Scientist: The target is a bacterial DUF1805 domain-containing protein: MDAGAIQEHLELLQFDLARPLLVMKAPKGILGCGYINVETCNKTGEVCAIVTGVNTFDDMRKAKVVATSNKAVELGIQVGESGQDALNKMR

The starting nanobody, numbered sequentially, is: QVKLEESGGGLVQAGGSLRLSCAASGRTSSLNAVGWFRQTPGKERELVAAIFFTINLTHYADSVKGRFTISRDNAKSTVYLQMNSLKPEDTAVYYCAAPGERPGENYWGPGTQVTVSS

Modelled complex:
Amino acid sequence: MDAGAIQEHLELLQFDLARPLLVMKAPKGILGCGYINVETCNKTGEVCAIVTGVNTFDDMRKAKVVATSNKAVELGIQVGESGQDALNKMR
Amino acid sequence: QVKLEESGGGLVQAGGSLRLSCAASGRTSSLNAVGWFRQTPGKERELVAAIFFTINLTHYADSVKGRFTISRDNAKSTVYLQMNSLKPEDTAVYYCAAPGERPGENYWGPGTQVTVSS
Repeated sequence: MDAGAIQEHLELLQFDLARPLLVMKAPKGILGCGYINVETCNKTGEVCAIVTGVNTFDDMRKAKVVATSNKAVELGIQVGESGQDALNKMR
Repeated sequence: QVKLEESGGGLVQAGGSLRLSCAASGRTSSLNAVGWFRQTPGKERELVAAIFFTINLTHYADSVKGRFTISRDNAKSTVYLQMNSLKPEDTAVYYCAAPGERPGENYWGPGTQVTVSS
């Protein structure tokens, strides 16, 4: 059990592949792995931040954000910050 | 605990359409996403499309964008993959999957063959 996920009200989603598809759903948005396309998030108006090169949820927290949806930018999420920093803004 | 079963596969001419169904049964109250994957012999399974129920998000692989549509019917616990403008390259065994209760553990259906002839 990820104690931080409980405190942050996160829902953790993983499809087990050669490269896992990982999504961390926070109250105000999602942190997604490279399978997730920000253009889809822009169409739905979702807050999405994308990290790549990740195989675990811990990796996702440590990795740097490489893409942000328009709504994520409005929330102050920036390319280059950590996944954890992005999650903190989605609380 | 959750059982997934695909249907709707078959043989179709290039340019044609098929609709796949993924029926979920068992303890489905924990389902929060379903993905469609495909595999050709000798290759890894690849993600085709996913639908995330709790955030109303759909995702598509670049190779199928604009041709395939994932959707669901909440009343029936069924997720669909509408496949239009099919190409021979879409030939594969198609699987639906859902995240399990533990990371790294997925529920998988047995697969359905889709064959697109030129």

All structures and binding effects here are computed predictions, not measurements.

The first step is L57E+A98K. The binder's Leu57, in CDR2, rests on target Thr40 and Cys41, while its Ala98, in CDR3, grazes target Phe15. What happens?

Colleague: The variant is predicted to bind more weakly, with no reliable pose. Charges may be poorly tolerated against these uncharged surfaces, but neither swap can be singled out.

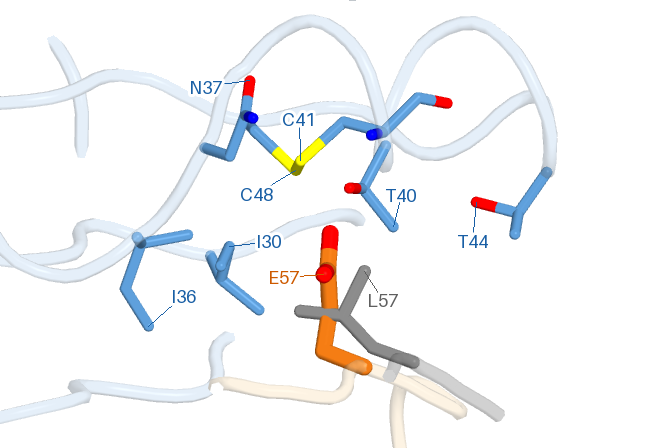
L57E near target Ile36, Thr40 and Cys41, with the old side chain gray, the new one orange and target residues blue. Only one of the repeated predictions is pictured each time, with dashes for its possible hydrogen bonds; the text follows the consensus of the predictions, so the two can differ.

Scientist: What about G35A+I55A+A97D? Binder Ile55 lies against target Lys25 and Ile30; Gly35 and Ala97 just brush the target's Phe15.

Colleague: It ranks lower, and its placement is uncertain. Trimming Ile55 could remove useful packing, and aspartate may suit an aromatic neighbor poorly. We keep the starting design.

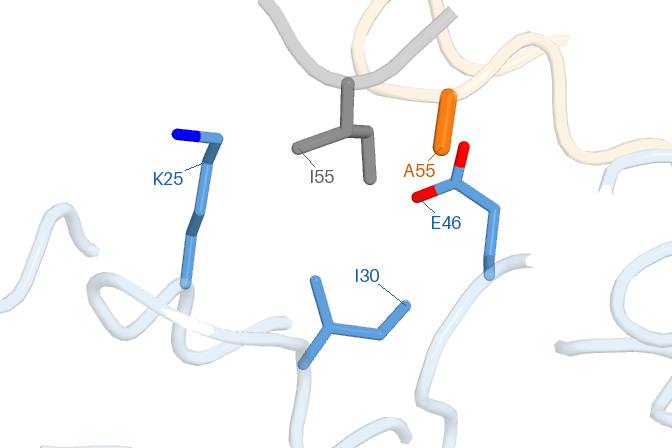
I55A beside target Lys25, Ile30 and Glu46.

Scientist: And N106Q? In CDR3, Asn106 touches target Phe15 and Asp16, hydrogen-bonding to the latter's backbone.

Colleague: That is predicted to boost binding, and it gives us the working design. Gln106 keeps those contacts. Binder Ala50 and Ala97 settle against target Leu17 and Phe15, respectively, while some packing elsewhere is lost. The longer amide may allow a better seating.

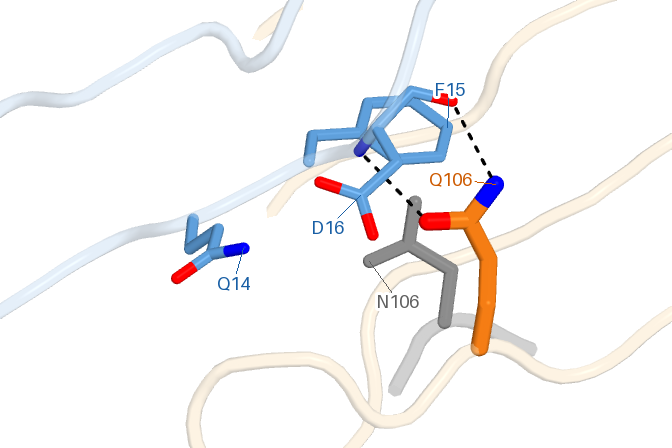
N106Q with target Gln14, Phe15 and Asp16.

Scientist: Next is N32R+F52I+T54Q. Asn32, in CDR1, now skims target Leu13. In CDR2, Phe52 covers target Leu13, Phe15 and Leu21, and Thr54 grazes target Lys25.

Colleague: This is predicted to bind much more tightly, so all three swaps carry forward. Arg32 lies against target Leu13 and hydrogen-bonds to the backbone of target Leu12. Ile52 retains target Phe15 and Leu21, Gln54 makes little contact, and the binder's Gly104 backbone bonds to target Gln14. Arginine's reach is a plausible contributor, though this step doesn't isolate it.

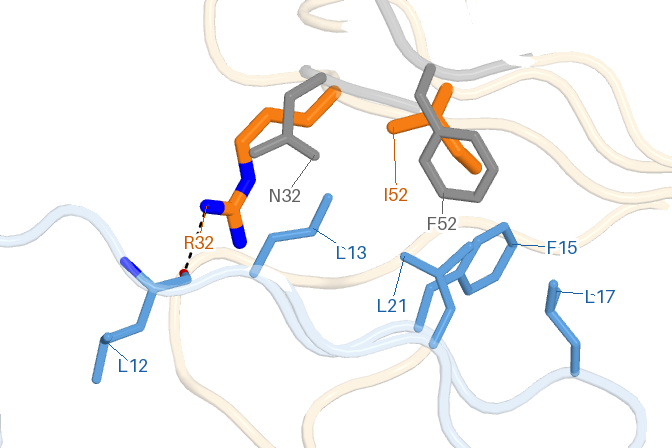
F52I and N32R among target Leu12, Leu13, Phe15 and Leu21.

Scientist: Binder Ala33, in CDR1, sits against target Phe15. How does A33M fare?

Colleague: It ranks far lower. Methionine additionally reaches target Leu13 and Leu21, but the pose shifts and binder Arg32 loses its backbone bond. There is probably room for only a small side chain here.

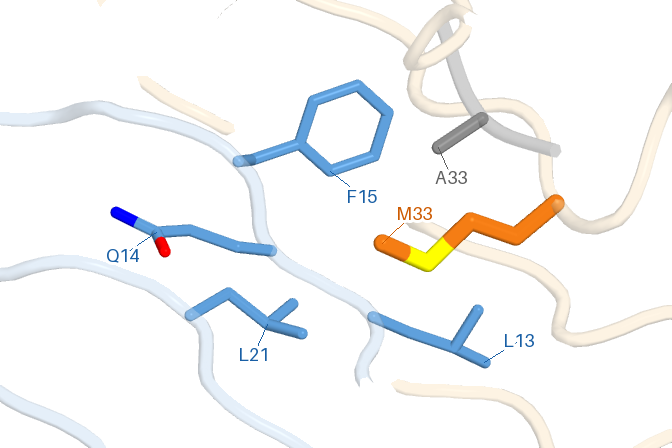
A33M facing target Leu13, Phe15 and Leu21.

Scientist: What does Q106H do, given Gln106's packing on target Phe15 and Asp16 and its bond to the Asp16 backbone?

Colleague: It is predicted to diminish binding. Histidine preserves those contacts, but binder Gly104 loses its bond to target Gln14. The stiffer ring may nudge CDR3 out of place.

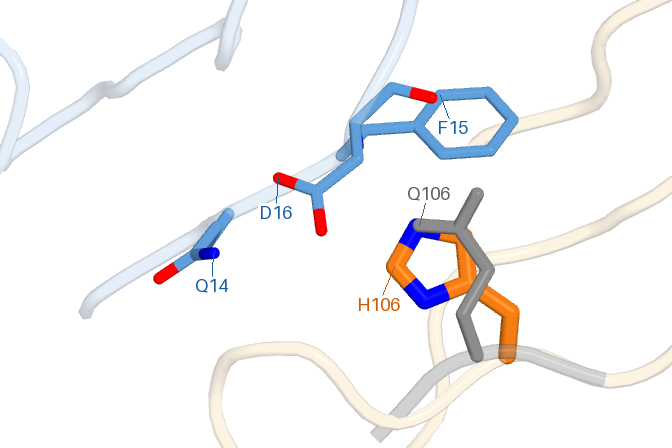
Q106H next to target Gln14, Phe15 and Asp16.

Scientist: And the pair R32S+Q106H? It also replaces the arginine holding target Leu12 and Leu13.

Colleague: Predicted binding is much weaker. Ser32 scarcely reaches target Leu13, and binder Pro103 and Gly104 let go of target Phe57 and Gln14. Since histidine alone costs less, losing arginine probably adds to the drop.

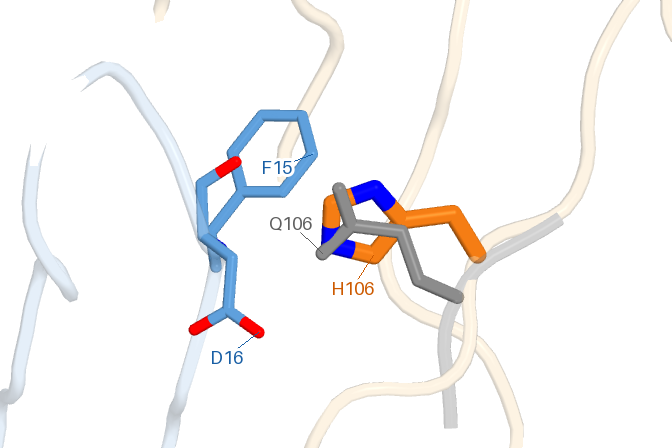
Q106H, from the paired swap, with target Phe15 and Asp16.

Scientist: Consider A33T+V34M+Q54T. Ala33 contacts target Phe15, Val34 brushes it, and Gln54 lightly touches target Glu11 and Lys25.

Colleague: The combination ranks far lower. Thr33 and Met34 touch much as their predecessors do, and Thr54 gains packing on target Lys25. However, Arg32's backbone bond goes, along with binder Ile55's contact with target Ile36. Crowding at position 33 is one possible cause.

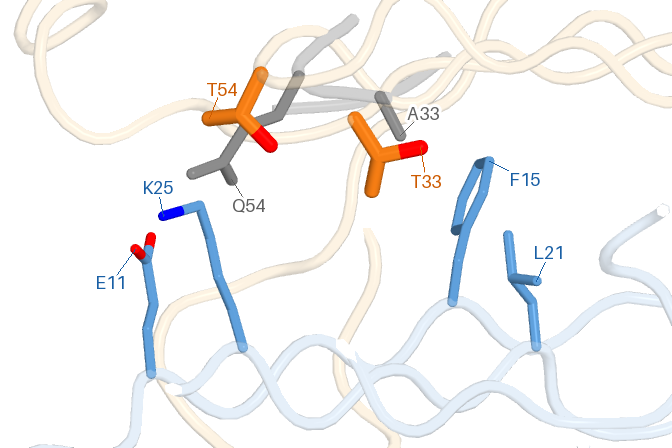
A33T and Q54T with target Glu11, Phe15, Leu21 and Lys25.

Scientist: Binder Ala97 now makes only glancing contact with target Phe15. Does A97N matter?

Colleague: It is predicted to diminish binding sharply. Asparagine touches just as lightly, yet binder Gly104 and Gln106 both lose their hydrogen bonds to the target. A larger polar group at the base of CDR3 may disturb the loop.

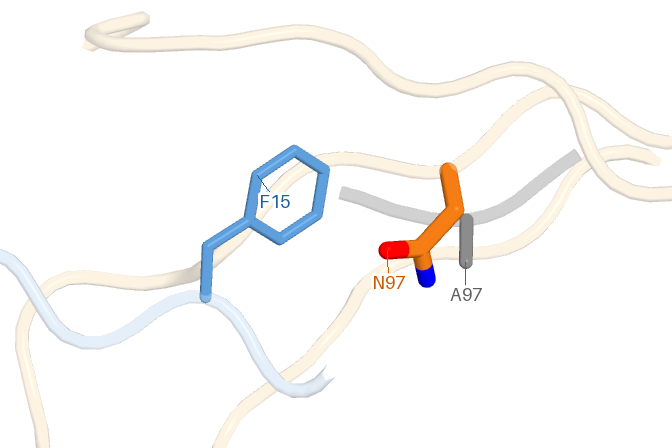
A97N near target Phe15.

Scientist: What about R32P+V34T+L57S? Arg32 grips target Leu12 and Leu13, Val34 skims target Phe15, and Leu57 grazes target Leu21, Tyr35 and Ile36.

Colleague: It ranks much lower, without a trustworthy pose. Proline cannot donate arginine's hydrogen bond and may bend CDR1, though the other swaps could also contribute.

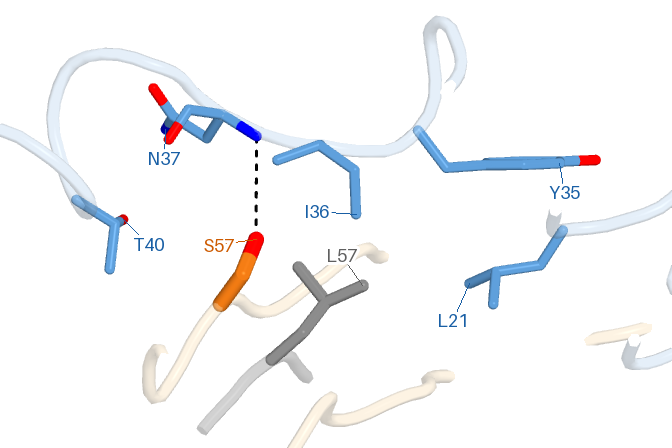
L57S near target Leu21, Tyr35, Ile36 and Thr40.

Scientist: Then A33I+V34M+Q106H? All three original residues border target Phe15, and Gln106 also bonds to target Asp16.

Colleague: This is predicted to bind far more weakly. The replacements keep those contacts, but the pose moves, Arg32's backbone bond breaks, and packing on target Leu17 and Leu21 is lost. The resemblance to A33M suggests crowding again.

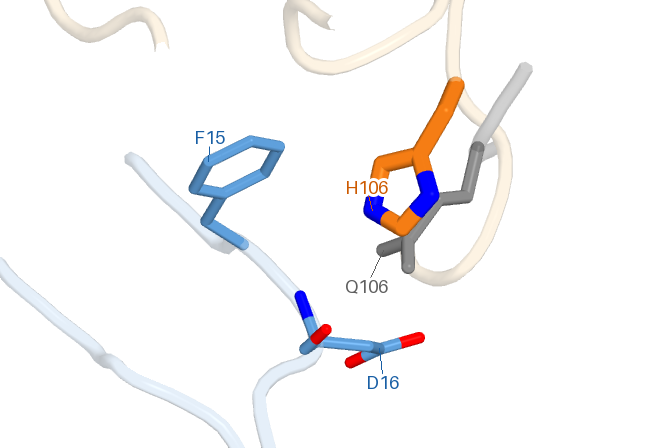
Q106H, from the triple swap, beside target Phe15 and Asp16.

Scientist: How does R32Y compare with arginine, which lies on target Leu13 and bonds to the neighboring Leu12 backbone?

Colleague: Tyrosine ranks far lower. It still covers target Leu13 but misses the bond, and binder Pro99 and Gly104 lose contacts too. Bulk alone seems insufficient without arginine's flexible hydrogen-bond donor.

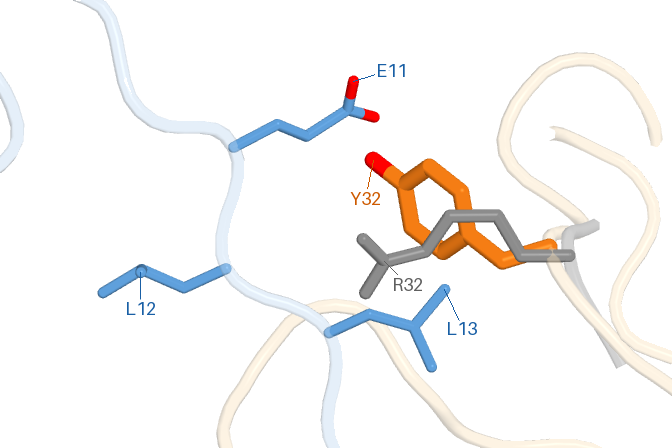
R32Y alongside target Glu11, Leu12 and Leu13.

Scientist: Now I52Y+Q54W. Ile52 rests on target Phe15 and Leu21, while Gln54 hardly meets target Glu11 and Lys25.

Colleague: The pair is predicted to bind more tightly and joins the working design. Tyr52 contacts target Leu13, Val23 and Ile36, and Trp54 spreads over target Lys25, Ile30 and Glu46. Binder Ile55 picks up target Thr40 and Glu46, and framework Leu47 reaches target Ala18. The rings likely cover more nonpolar surface, though their separate contributions are unknown.

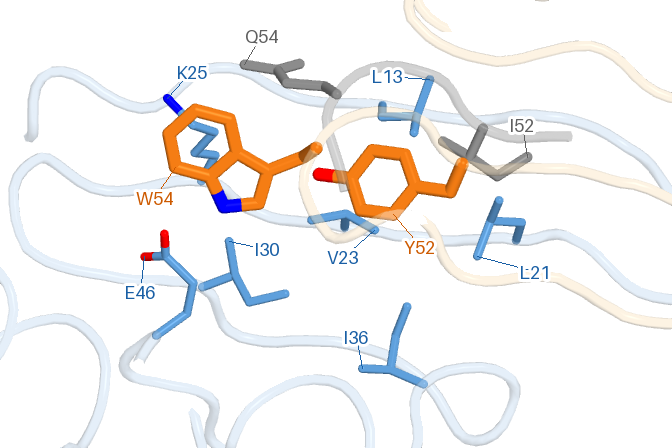
I52Y and Q54W against target Leu13, Val23, Lys25, Ile30, Ile36 and Glu46.

Scientist: What about R32S alone? Besides holding target Leu12 and Leu13, Arg32 now forms a salt bridge with target Glu11.

Colleague: It is predicted to diminish binding greatly. Serine loses both polar links and only brushes target Leu13, presumably because it is short and uncharged.

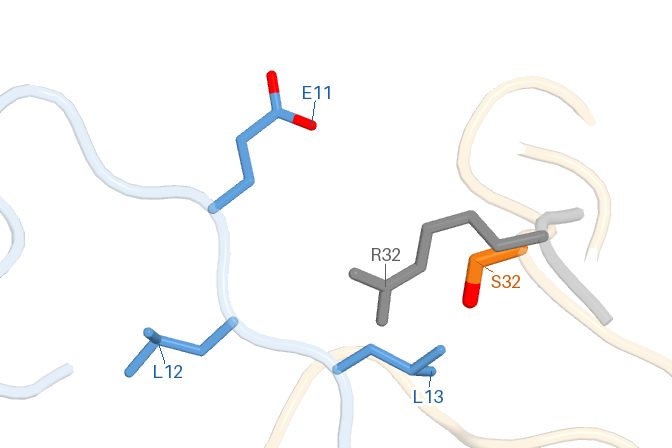
R32S opposite target Glu11, Leu12 and Leu13.

Scientist: And G35R+A98L+E105D? Binder Gly35 and Ala98 lightly touch target Phe15, and Glu105 grazes target Gln14.

Colleague: That ranks far lower, and no dependable pose emerges. Two much larger side chains may leave too little space for the target's Phe15, but that is conjecture.

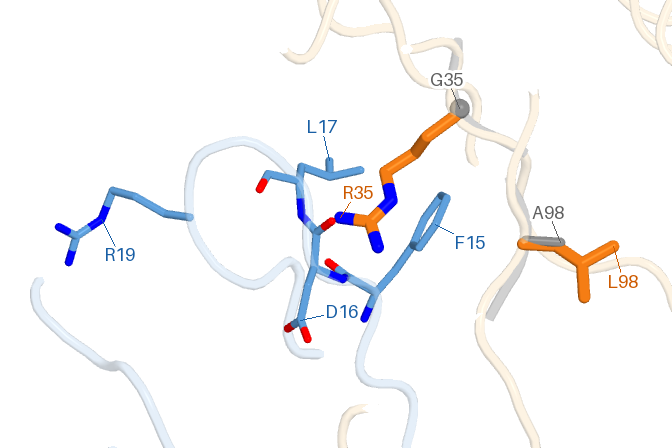
G35R and A98L, laid onto the earlier design's pose, near target Phe15, Asp16, Leu17 and Arg19.

Scientist: How about W54T+Q106H? Trp54 spans target Lys25, Ile30 and Glu46, while Gln106 holds target Phe15 and Asp16.

Colleague: Much weaker binding is predicted, with the pose left in doubt. Threonine probably cannot replace tryptophan's broad face, and histidine already ranks lower by itself.

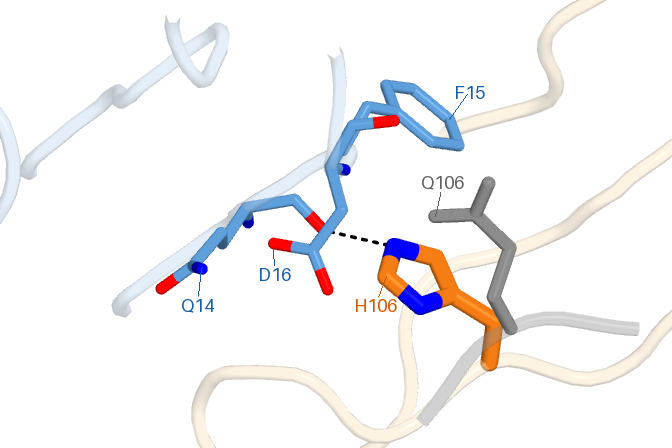
Q106H, paired here with W54T, near target Gln14, Phe15 and Asp16.

Scientist: Binder Ile55 nestles against target Ile36, Thr40 and Glu46. What follows from I55F?

Colleague: The design ranks far lower. Phenylalanine keeps target Glu46 but trades Ile36 and Thr40 for Ile30, and binder Leu47 leaves target Ala18. This spot seems to suit a branched aliphatic shape better than a flat ring.

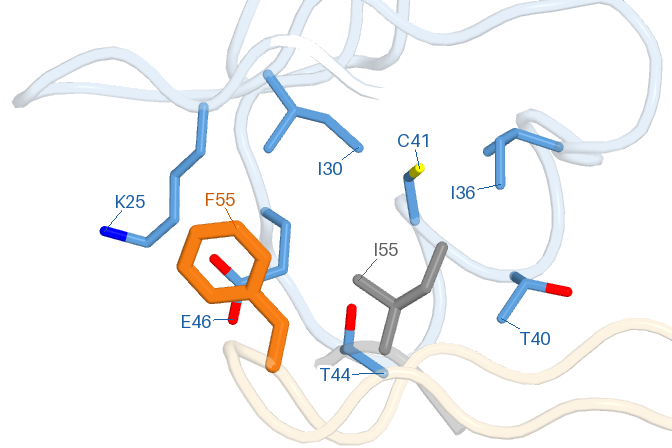
I55F among target Ile30, Ile36, Thr40 and Glu46.

Scientist: And A33V+L57M? Ala33 meets target Phe15, and Leu57 now rests on target Ile36 and Thr40.

Colleague: Together they are predicted to bind much more weakly. Met57 keeps leucine's partners and Val33 adds target Leu13, but the pose shifts, costing contacts from binder Leu47, Ala50 and Tyr52. Enlarging position 33 is the likelier cause, although it isn't isolated here.

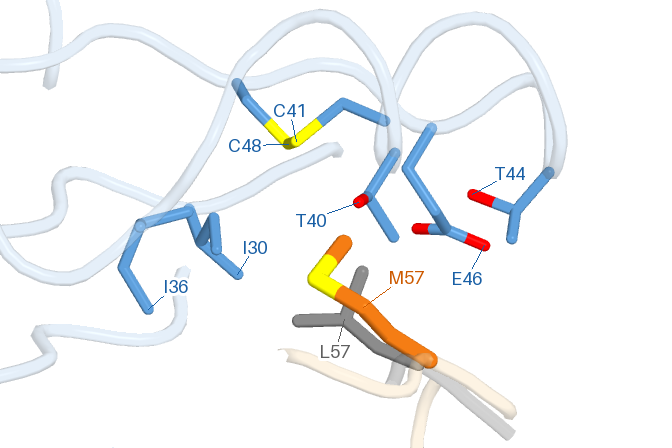
L57M, with the old binder laid onto the new pose, near target Ile36, Thr40 and Cys41.

Scientist: Which design comes out best overall?

Colleague: The one carrying N32R+F52Y+T54W+N106Q. It ranks far higher than the start and has a confidently predicted interface: QVKLEESGGGLVQAGGSLRLSCAASGRTSSLRAVGWFRQTPGKERELVAAIYFWINLTHYADSVKGRFTISRDNAKSTVYLQMNSLKPEDTAVYYCAAPGERPGEQYWGPGTQVTVSS

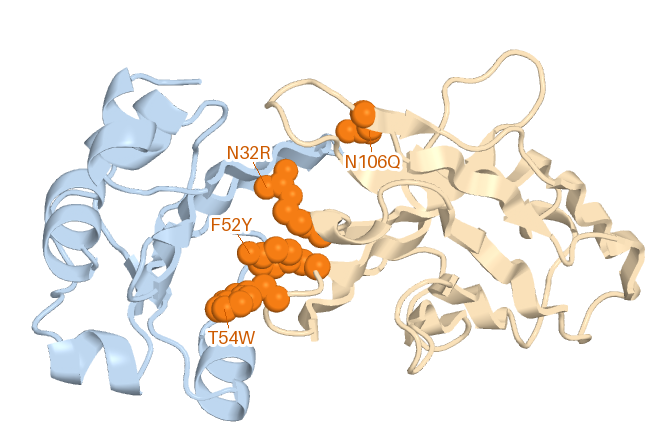
The final complex, with the target pale blue, the binder pale orange and side chains that differ from the start as orange spheres.

Scientist: So what does this target want from a binder?

Colleague: The predictions favor polar anchors along the target's strand from Glu11 to Asp16. Binder Arg32 pairs with its Glu11 and bonds to its Leu12 backbone, while binder Gln106 bonds to its Asp16 backbone. Between them, target Phe15 appears to need small neighbors, especially binder Ala33 and Ala97, with binder Pro99 packing alongside.

In CDR2, they favor Tyr52 and Trp54 together, covering target Leu13, Val23, Ile36, Lys25 and Ile30, and aliphatic Ile55 and Leu57 against target Ile36 and Thr40. Binder Phe37, Leu47 and Ala50 add nonpolar cover for target Leu17.

They disfavor serine or tyrosine at binder position 32, histidine at 106, phenylalanine at 55, and added bulk or charge around target Phe15. Extra contacts seem to help only when the existing anchors survive.